Researcher: The target is a DUF7716 domain-containing protein from Pseudomonas: MSTSDKGEIMQTFNGFEALLRHVDRLPETGWIFVEGNGDFESPSSIMAATYYLADTEVEEITLEKSKRTFVEAPTLQDIVSTLDLRPTTQQVSDYIEAVIYYRVNDDFLD

The starting design is a 71-residue minibinder: NRRIRRRARRRRIRNLERRLEIYMFLLYQLDIAAARSGDGGDPEARRYRRFLERQIAYYLRRILRILRRRQ

Folding the sequences together gives this model.
């Protein structure tokens, strides 16, 4: 049940697979967030993480105070689209590898 | 493909610049509020100022890194 008109609704995704299932509905701007005190550098931590997506830019700025930016929402869409052009069927681990590469290199895995 | 990467690069820069502008505006508003009240010593305001400064630095570094990379 959603909150009243006074509250902002933040989308929460339990696990990377849940986030991937939503990828076609991600906004064209903004960040996907993770908990500020977590480690999100390994495939297992990325697989298991909780992801947050703000409803508004004001909420997003508030999240930047306490959460950690993971990857831009449109960047995740681009990563998925790029991998889906490959002739082989991609596994969740392939998307995770590409996200790790992007976060380390600030550039796309080919 | 090259077209996707070019469009993504332009979008990333635009989005980062917009967020940088927002944080710069928030810092400007904070400074105006502090000047009007004479209360530049409030710990909460100082913590918020440091946060805004970190965000400005982060977004500026990100934009400059992308602009220096060849595509």
């Amino acid at each position: 049940m959603s909150t009243s008109d006074k509250g902002e609704i933040m989308q929460t995704f339990n696990g990377f697979e849940a986030l991937l299932r939503h990828v076609d509905r991600l906004p064209e701007t903004g960040w996907i967030f993770v908990e500020g005190n977590g480690d999100f550098e390994s495939p297992s931590s990325i697989m298991a993480a909780t992801y947050y997506l703000a409803d508004t830019e004001v909420e997003e700025i508030t999240l930047e105070k306490s959460k950690r930016t993971f990857v831009e929402a449109p960047t995740l869409q681009d990563i998925v689209s790029t991998l889906d052009l490959r002739p082989t069927t991609q596994q969740v681990s392939d998307y995770i590898e590409a996200v790790i590469y992007y976060r380390v290199n600030d550039d796309f895995l080919d | 493909n090259r077209r996707i990467r070019r469009r993504a690069r332009r979008r990333r820069i635009r989005n980062l610049e917009r967020r940088l502008e927002i944080y710069m505006f928030l810092l400007y508003q904070l400074d105006i509020a502090a000047a009007r009240s004479g209360d530049g010593g409030d710990p909460e305001a100082r913590r918020y100022r440091r946060f805004l400064e970190r965000q400005i630095a982060y977004y500026l570094r990100r934009i400059l890194r992308i602009l220096r990379r060849r595509q």

How does it sit?

Modeller: Every structure and outcome here comes from a computational prediction, with no laboratory measurement behind it. Two binder helices lie against a largely acidic surface. On helix 1, R5 pairs with target D107 and D110, R19 pairs with target E57, E60 and E64, and I22 and Y23 cover target I61. On helix 2, F51, Q55 and Y59 gather around target E64, while R62 bridges target E72 and D106. This design is the first template, and each round makes replacements in the best binder so far.

Researcher: What does I4L/Q55L/R69L do?

Modeller: Binder I4 grazes target T82, Q55 hydrogen-bonds to target E64, and R69 skims target N105, D106 and D107. The combination is strongly disfavored by the calculation. No reliable binding arrangement emerges. Leucine cannot keep the hydrogen bond to E64, which may matter, but the three effects cannot be separated.

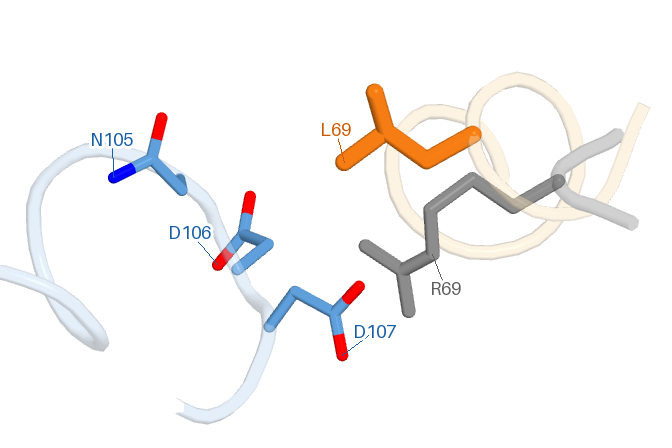
R69L beside target N105, D106 and D107, with the old side chain gray, the new one orange and target residues blue. These views use one predicted model apiece and draw its polar contacts as dashes; a bond that most other predictions lack is treated as absent in the text.

Researcher: And R18K/R69E?

Modeller: R18 forms a salt bridge with target E57, and R69 lies at the edge of the target loop holding D106 and D107. Predicted affinity decreases. K18 keeps the bridge, whereas E69 puts a negative charge near target D107. Repulsion is a plausible cause, though neither replacement is isolated.

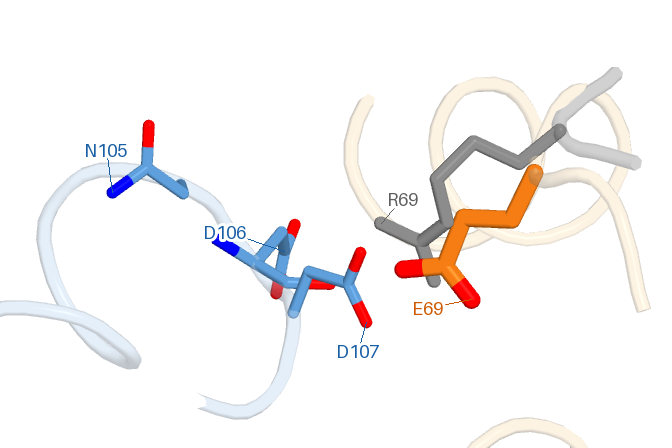
R69E near target N105, D106 and D107.

Researcher: How about I4L/R61A?

Modeller: I4 only brushes target T82, and binder R61, on helix 2, has no steady partner. The pair is predicted to be harmless, with no gain. L4 settles against target F108, while binder Y23 loses its packing on target E64. This tolerance suggests that I4L was not the main problem in the first round.

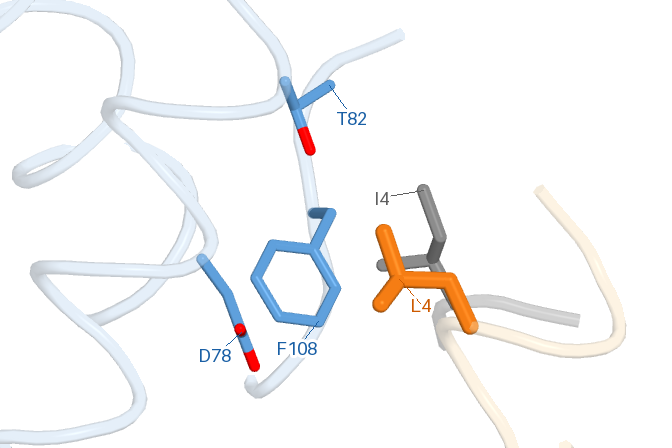
I4L with target D78, T82 and F108, the old binder laid onto the new pose.

Researcher: What happens with R19Y/Y23I/R62V?

Modeller: R19 pairs with three target glutamates, Y23 contacts target I61 and E64, and R62 links target E72, Y102 and D106. The modelled interaction gets much weaker, and the binder cannot be placed with confidence. Removing two well-connected positive charges and a hydrogen-bonding hydroxyl probably asks too much of an interface with so many acids.

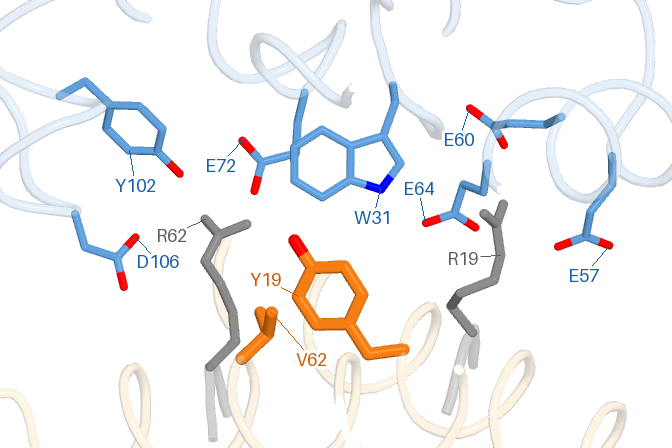
R19Y and R62V laid onto the earlier pose, among target residues including E57, E60, E64, E72 and D106.

Researcher: And R19N/F51W/Q55R?

Modeller: R19 has its three salt bridges, F51 rests on target E64 and K65, and Q55 hydrogen-bonds to that same E64. Predicted affinity is essentially unchanged. N19 hardly reaches the target, but R55 now pairs with target E64, and binder R18 switches from target E57 to E60. W51 keeps both packing partners. These other arginines may compensate for losing R19.

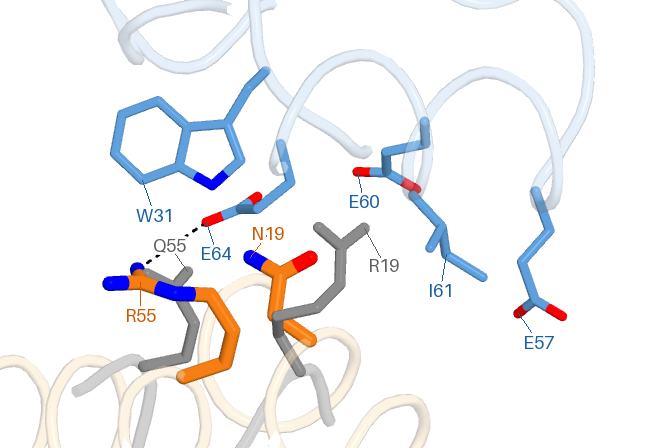
R19N and Q55R with target W31, E57, E60, I61 and E64.

Researcher: What about R18N/L26M/R62T?

Modeller: R18 pairs with target E57, L26 grazes target I61, and R62 holds target E72, Y102 and D106. This set is expected to reduce affinity. M26 leans on I61, but N18 and T62 have no lasting contacts. The lost salt bridges likely outweigh any added packing.

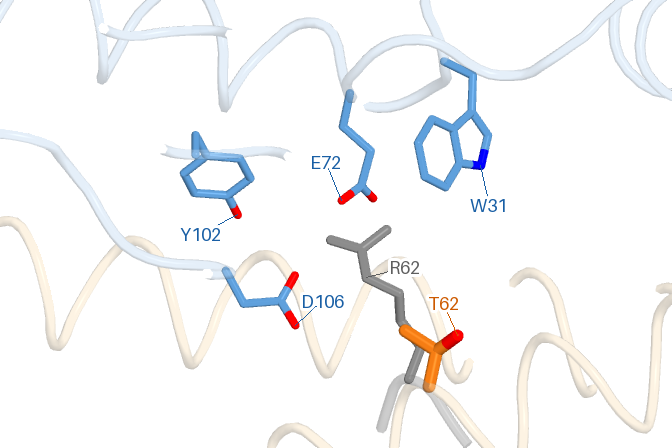
R62T with target W31, E72, Y102 and D106.

Researcher: How does R5F/L26S fare?

Modeller: R5 bridges target D107 and D110, and L26 makes only light contact with target I61. The calculation is indifferent to this pair. F5 lies against target T82 and F108, and S26 has no steady partner. Aromatic packing may stand in for charge pairing at position 5.

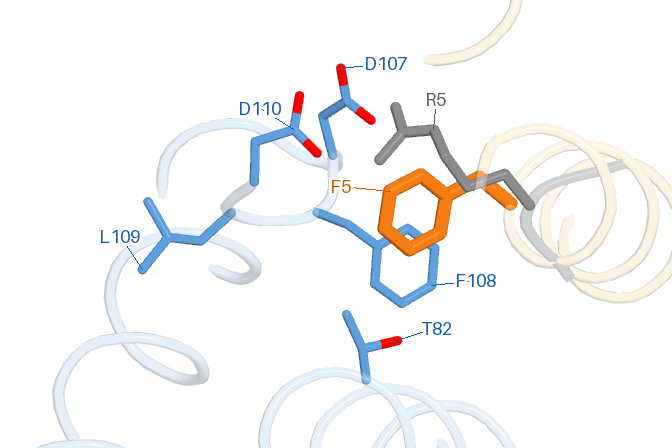
R5F among target T82, D107, F108, L109 and D110.

Researcher: What does F51L do alone?

Modeller: The F51 ring spans target E64 and K65. The replacement is predicted to be harmful. L51 retains only K65, although binder R65 gains a hydrogen bond to the backbone of target V104. Since tryptophan was tolerated in combination, a broad aromatic face may cover these long side chains better than leucine does.

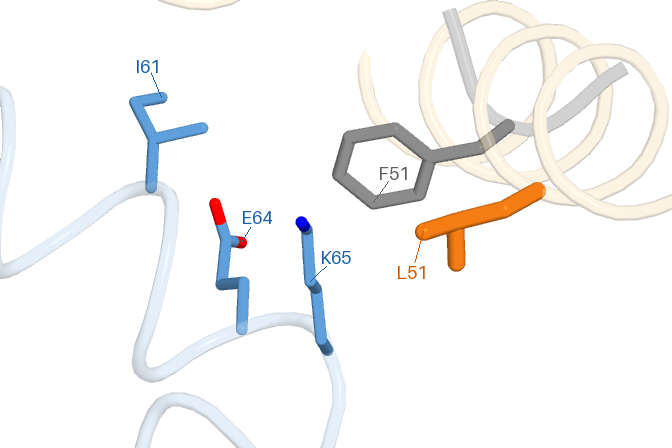
F51L beside target I61, E64 and K65.

Researcher: And L26Y?

Modeller: L26, on helix 1, just reaches target I61. The modelled interaction gets weaker. Y26 does pack against I61, so the contacts leave the decline unexplained. An added contact need not be an improvement.

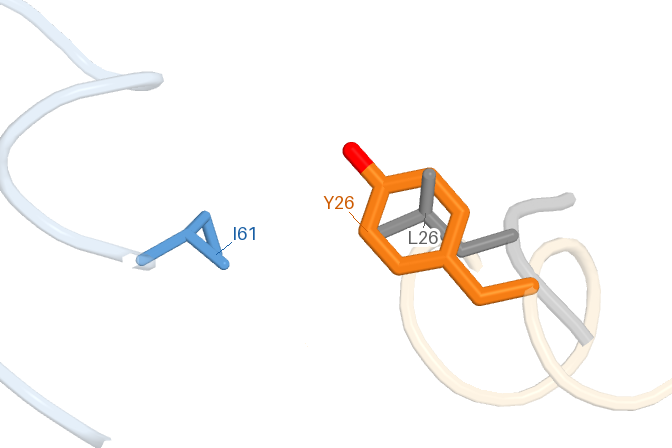
L26Y next to target I61.

Researcher: What about R9Y?

Modeller: R9, also on helix 1, has no steady target contact. The replacement is favored by the calculation and becomes the template. Y9 has no steady contact either. Elsewhere, binder I4 meets target D78, R5 hydrogen-bonds to the backbone of target F108, and R12 loses its salt bridge to target D106. The benefit seems indirect, perhaps from easing repulsion in an arginine-crowded helix.

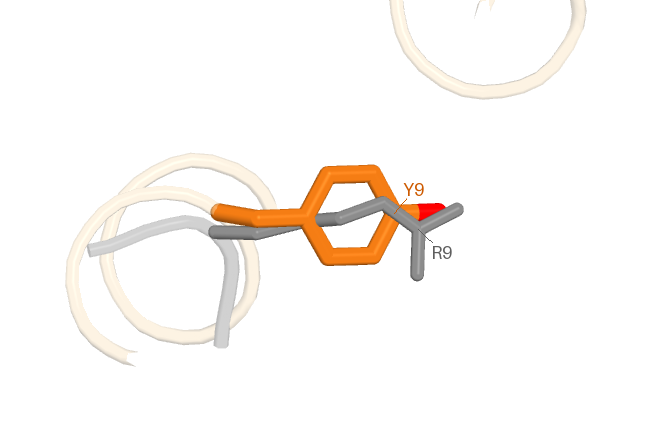
R9Y, with no target residue close enough to be drawn.

Researcher: On that template, what does R19H do?

Modeller: R19 lies against target W31 and I61 and pairs with target E57, E60 and E64. Predicted affinity decreases sharply. H19 keeps only W31, and binder Y59 loses its packing on target E64. Histidine is shorter and mostly neutral, so the likely cost is three lost salt bridges, which the few contacts gained elsewhere do not offset.

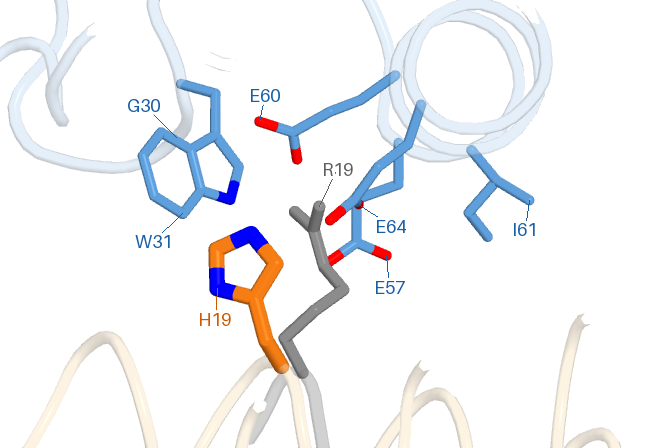
R19H with target G30, W31, E57, E60, I61 and E64.

Researcher: And R19S/R62Y/I66N?

Modeller: R19 and R62 each engage a cluster of target acids, and I66 rests on target D106. These replacements are expected to reduce affinity greatly. No trustworthy pose remains. As with R19Y/Y23I/R62V, both arginines go at once, a plausible shared cause, although I66N may contribute.

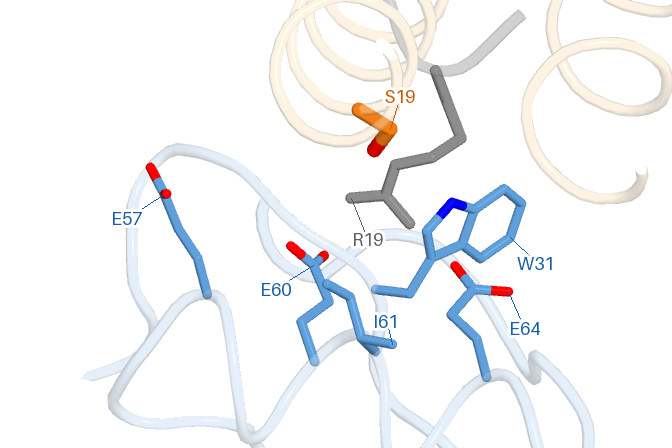
R19S with target W31, E57, E60, I61 and E64.

Researcher: How about R69S?

Modeller: In this template, R69 touches target N105 and D107 and hydrogen-bonds to the N105 backbone. The modelled interaction stays about as strong. S69 gives up those contacts, so they appear dispensable. The template keeps its arginine.

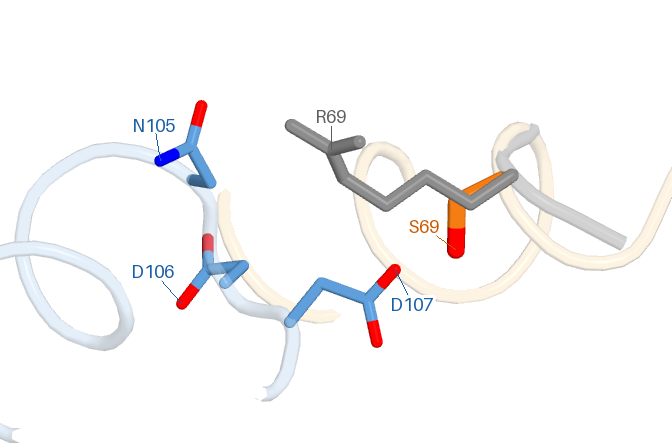
R69S near target N105, D106 and D107.

Researcher: What happens with A8M/R12M?

Modeller: A8 touches target F108, while R12 lies on target Y102 and hydrogen-bonds to it and to the backbone of target D106. Predicted affinity increases, and both replacements join the template. M8 reaches target D78 and F108, and M12 covers target Y102, D106 and F108. Binder Y9 now engages target D107 and F108 as well. Flexible, nonpolar methionines probably mould well to this aromatic patch, though neither can be credited alone.

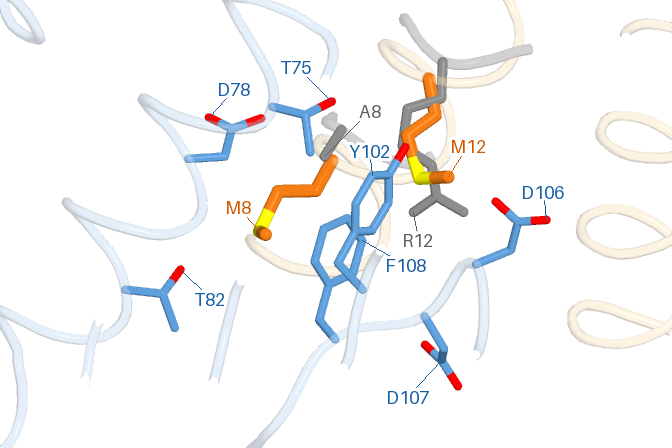
A8M and R12M among target residues including D78, Y102, D106 and F108.

Researcher: And M12R/I22L/R69L?

Modeller: M12 sits on that aromatic patch, I22 rests on target E57 and I61, and R69 bonds to target N105 and D107. The set is predicted to be very harmful. R12 makes polar contacts with target Y102 and D106, L22 keeps both neighbors, and L69 scarcely meets the target. Binder R18 loses target E57, and binder L16 loses target W31. The cost could be spread over several sites.

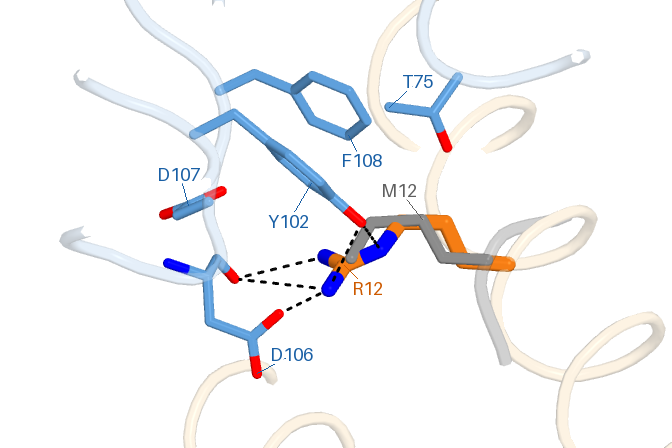
M12R with target T75, Y102, D106, D107 and F108.

Researcher: What does I22L do by itself?

Modeller: I22 again starts against target E57 and I61. The replacement is disfavored by the calculation. L22 touches the same pair, but binder R18 loses its bridge to E57 and binder R19 comes off I61. Moving the side chain's branch point seems to disturb its neighbors. The drop is smaller than in the previous round, suggesting that M12R, R69L or both added harm there.

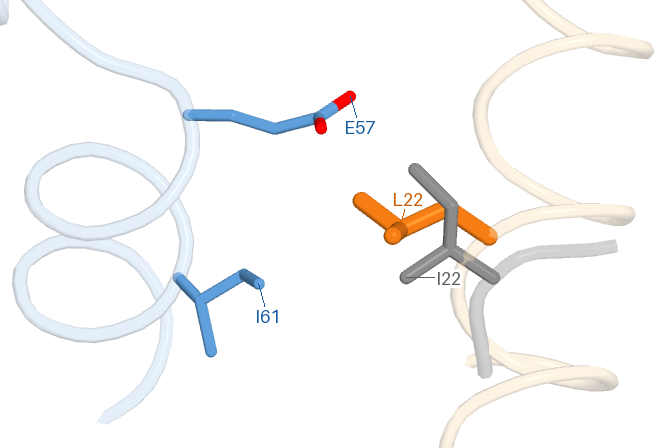
I22L against target E57 and I61.

Researcher: How about M8I/Y9I/I22S?

Modeller: M8 contacts target D78 and F108, Y9 contacts target D107 and F108, and I22 covers target E57 and I61. Predicted affinity falls steeply, leaving no dependable pose to inspect. Isoleucines may lack the reach needed around F108, and serine offers I61 little nonpolar surface, but their shares are unknown.

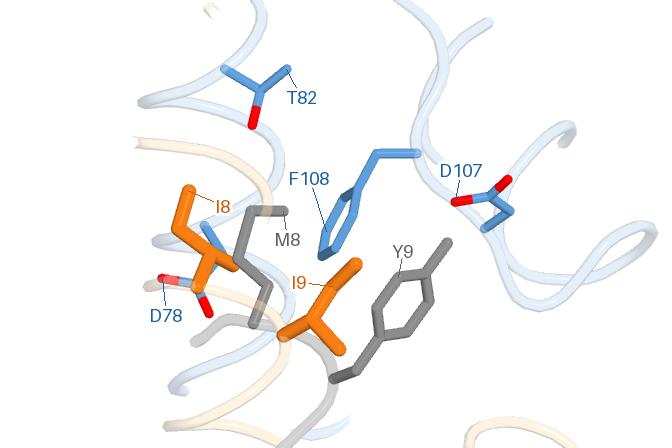
M8I and Y9I with target D78, T82, D107 and F108.

Researcher: And L16Y/R18W/R19H?

Modeller: L16 touches target W31, R18 pairs with target E57, and R19 contacts target W31 and I61 while bridging E60 and E64. The combination is expected to enhance affinity and becomes the template. Y16 hydrogen-bonds to target E72, and W18 spreads over target T29, E57 and E60. H19 nestles against target G30 and W31 and hydrogen-bonds to E60. Farther along, binder R7 gains a salt bridge to target D78. R19H alone was strongly disfavored on an earlier template, so its new aromatic neighbors may supply the compensation it lacked.

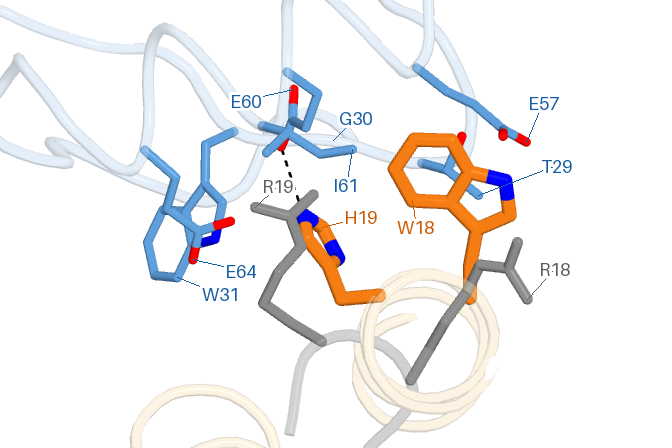
R18W and R19H among target residues including T29, G30, W31, E57 and E60.

Researcher: Which design is best overall?

Modeller: The one carrying A8M/R9Y/R12M/L16Y/R18W/R19H, all on helix 1. Its interface is confidently modelled, and the calculation favors it far above the start. Its sequence is: NRRIRRRMYRRMIRNYEWHLEIYMFLLYQLDIAAARSGDGGDPEARRYRRFLERQIAYYLRRILRILRRRQ

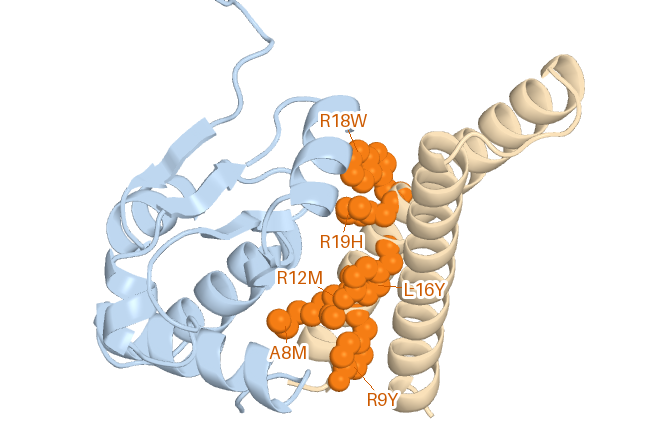
The final complex, with the target pale blue, the binder pale orange and side chains that differ from the start as orange spheres.

Researcher: What does this target want from a binder?

Modeller: The predictions favor nonpolar and aromatic packing supported by well-placed positive charges. Around target Y102 and F108, they favor methionines at binder positions 8 and 12, introduced as a pair, with tyrosine at 9. Near target T29, W31, E60 and E72, they favor Y16, W18 and H19 as a group. Without such compensation, position 19 does better as an arginine reaching the glutamates.

They also prefer isoleucine at 22 against target I61, and an aromatic ring at 51 against target K65. Binder Y23, Q55 and Y59 keep hydrogen bonds to target E64, and R62 bridges target E72 and D106. Every round that removes R62 is disfavored, though it is never replaced alone. Binder positions 4, 5, 61 and 69 appear more forgiving.

The predictions argue against leucine at 22 or 51, tyrosine at 26, removing R19 and R62 together, and probably an acid at 69 beside target D107. They also favor judging neighbors together, since a replacement that is costly alone can belong to a favored combination.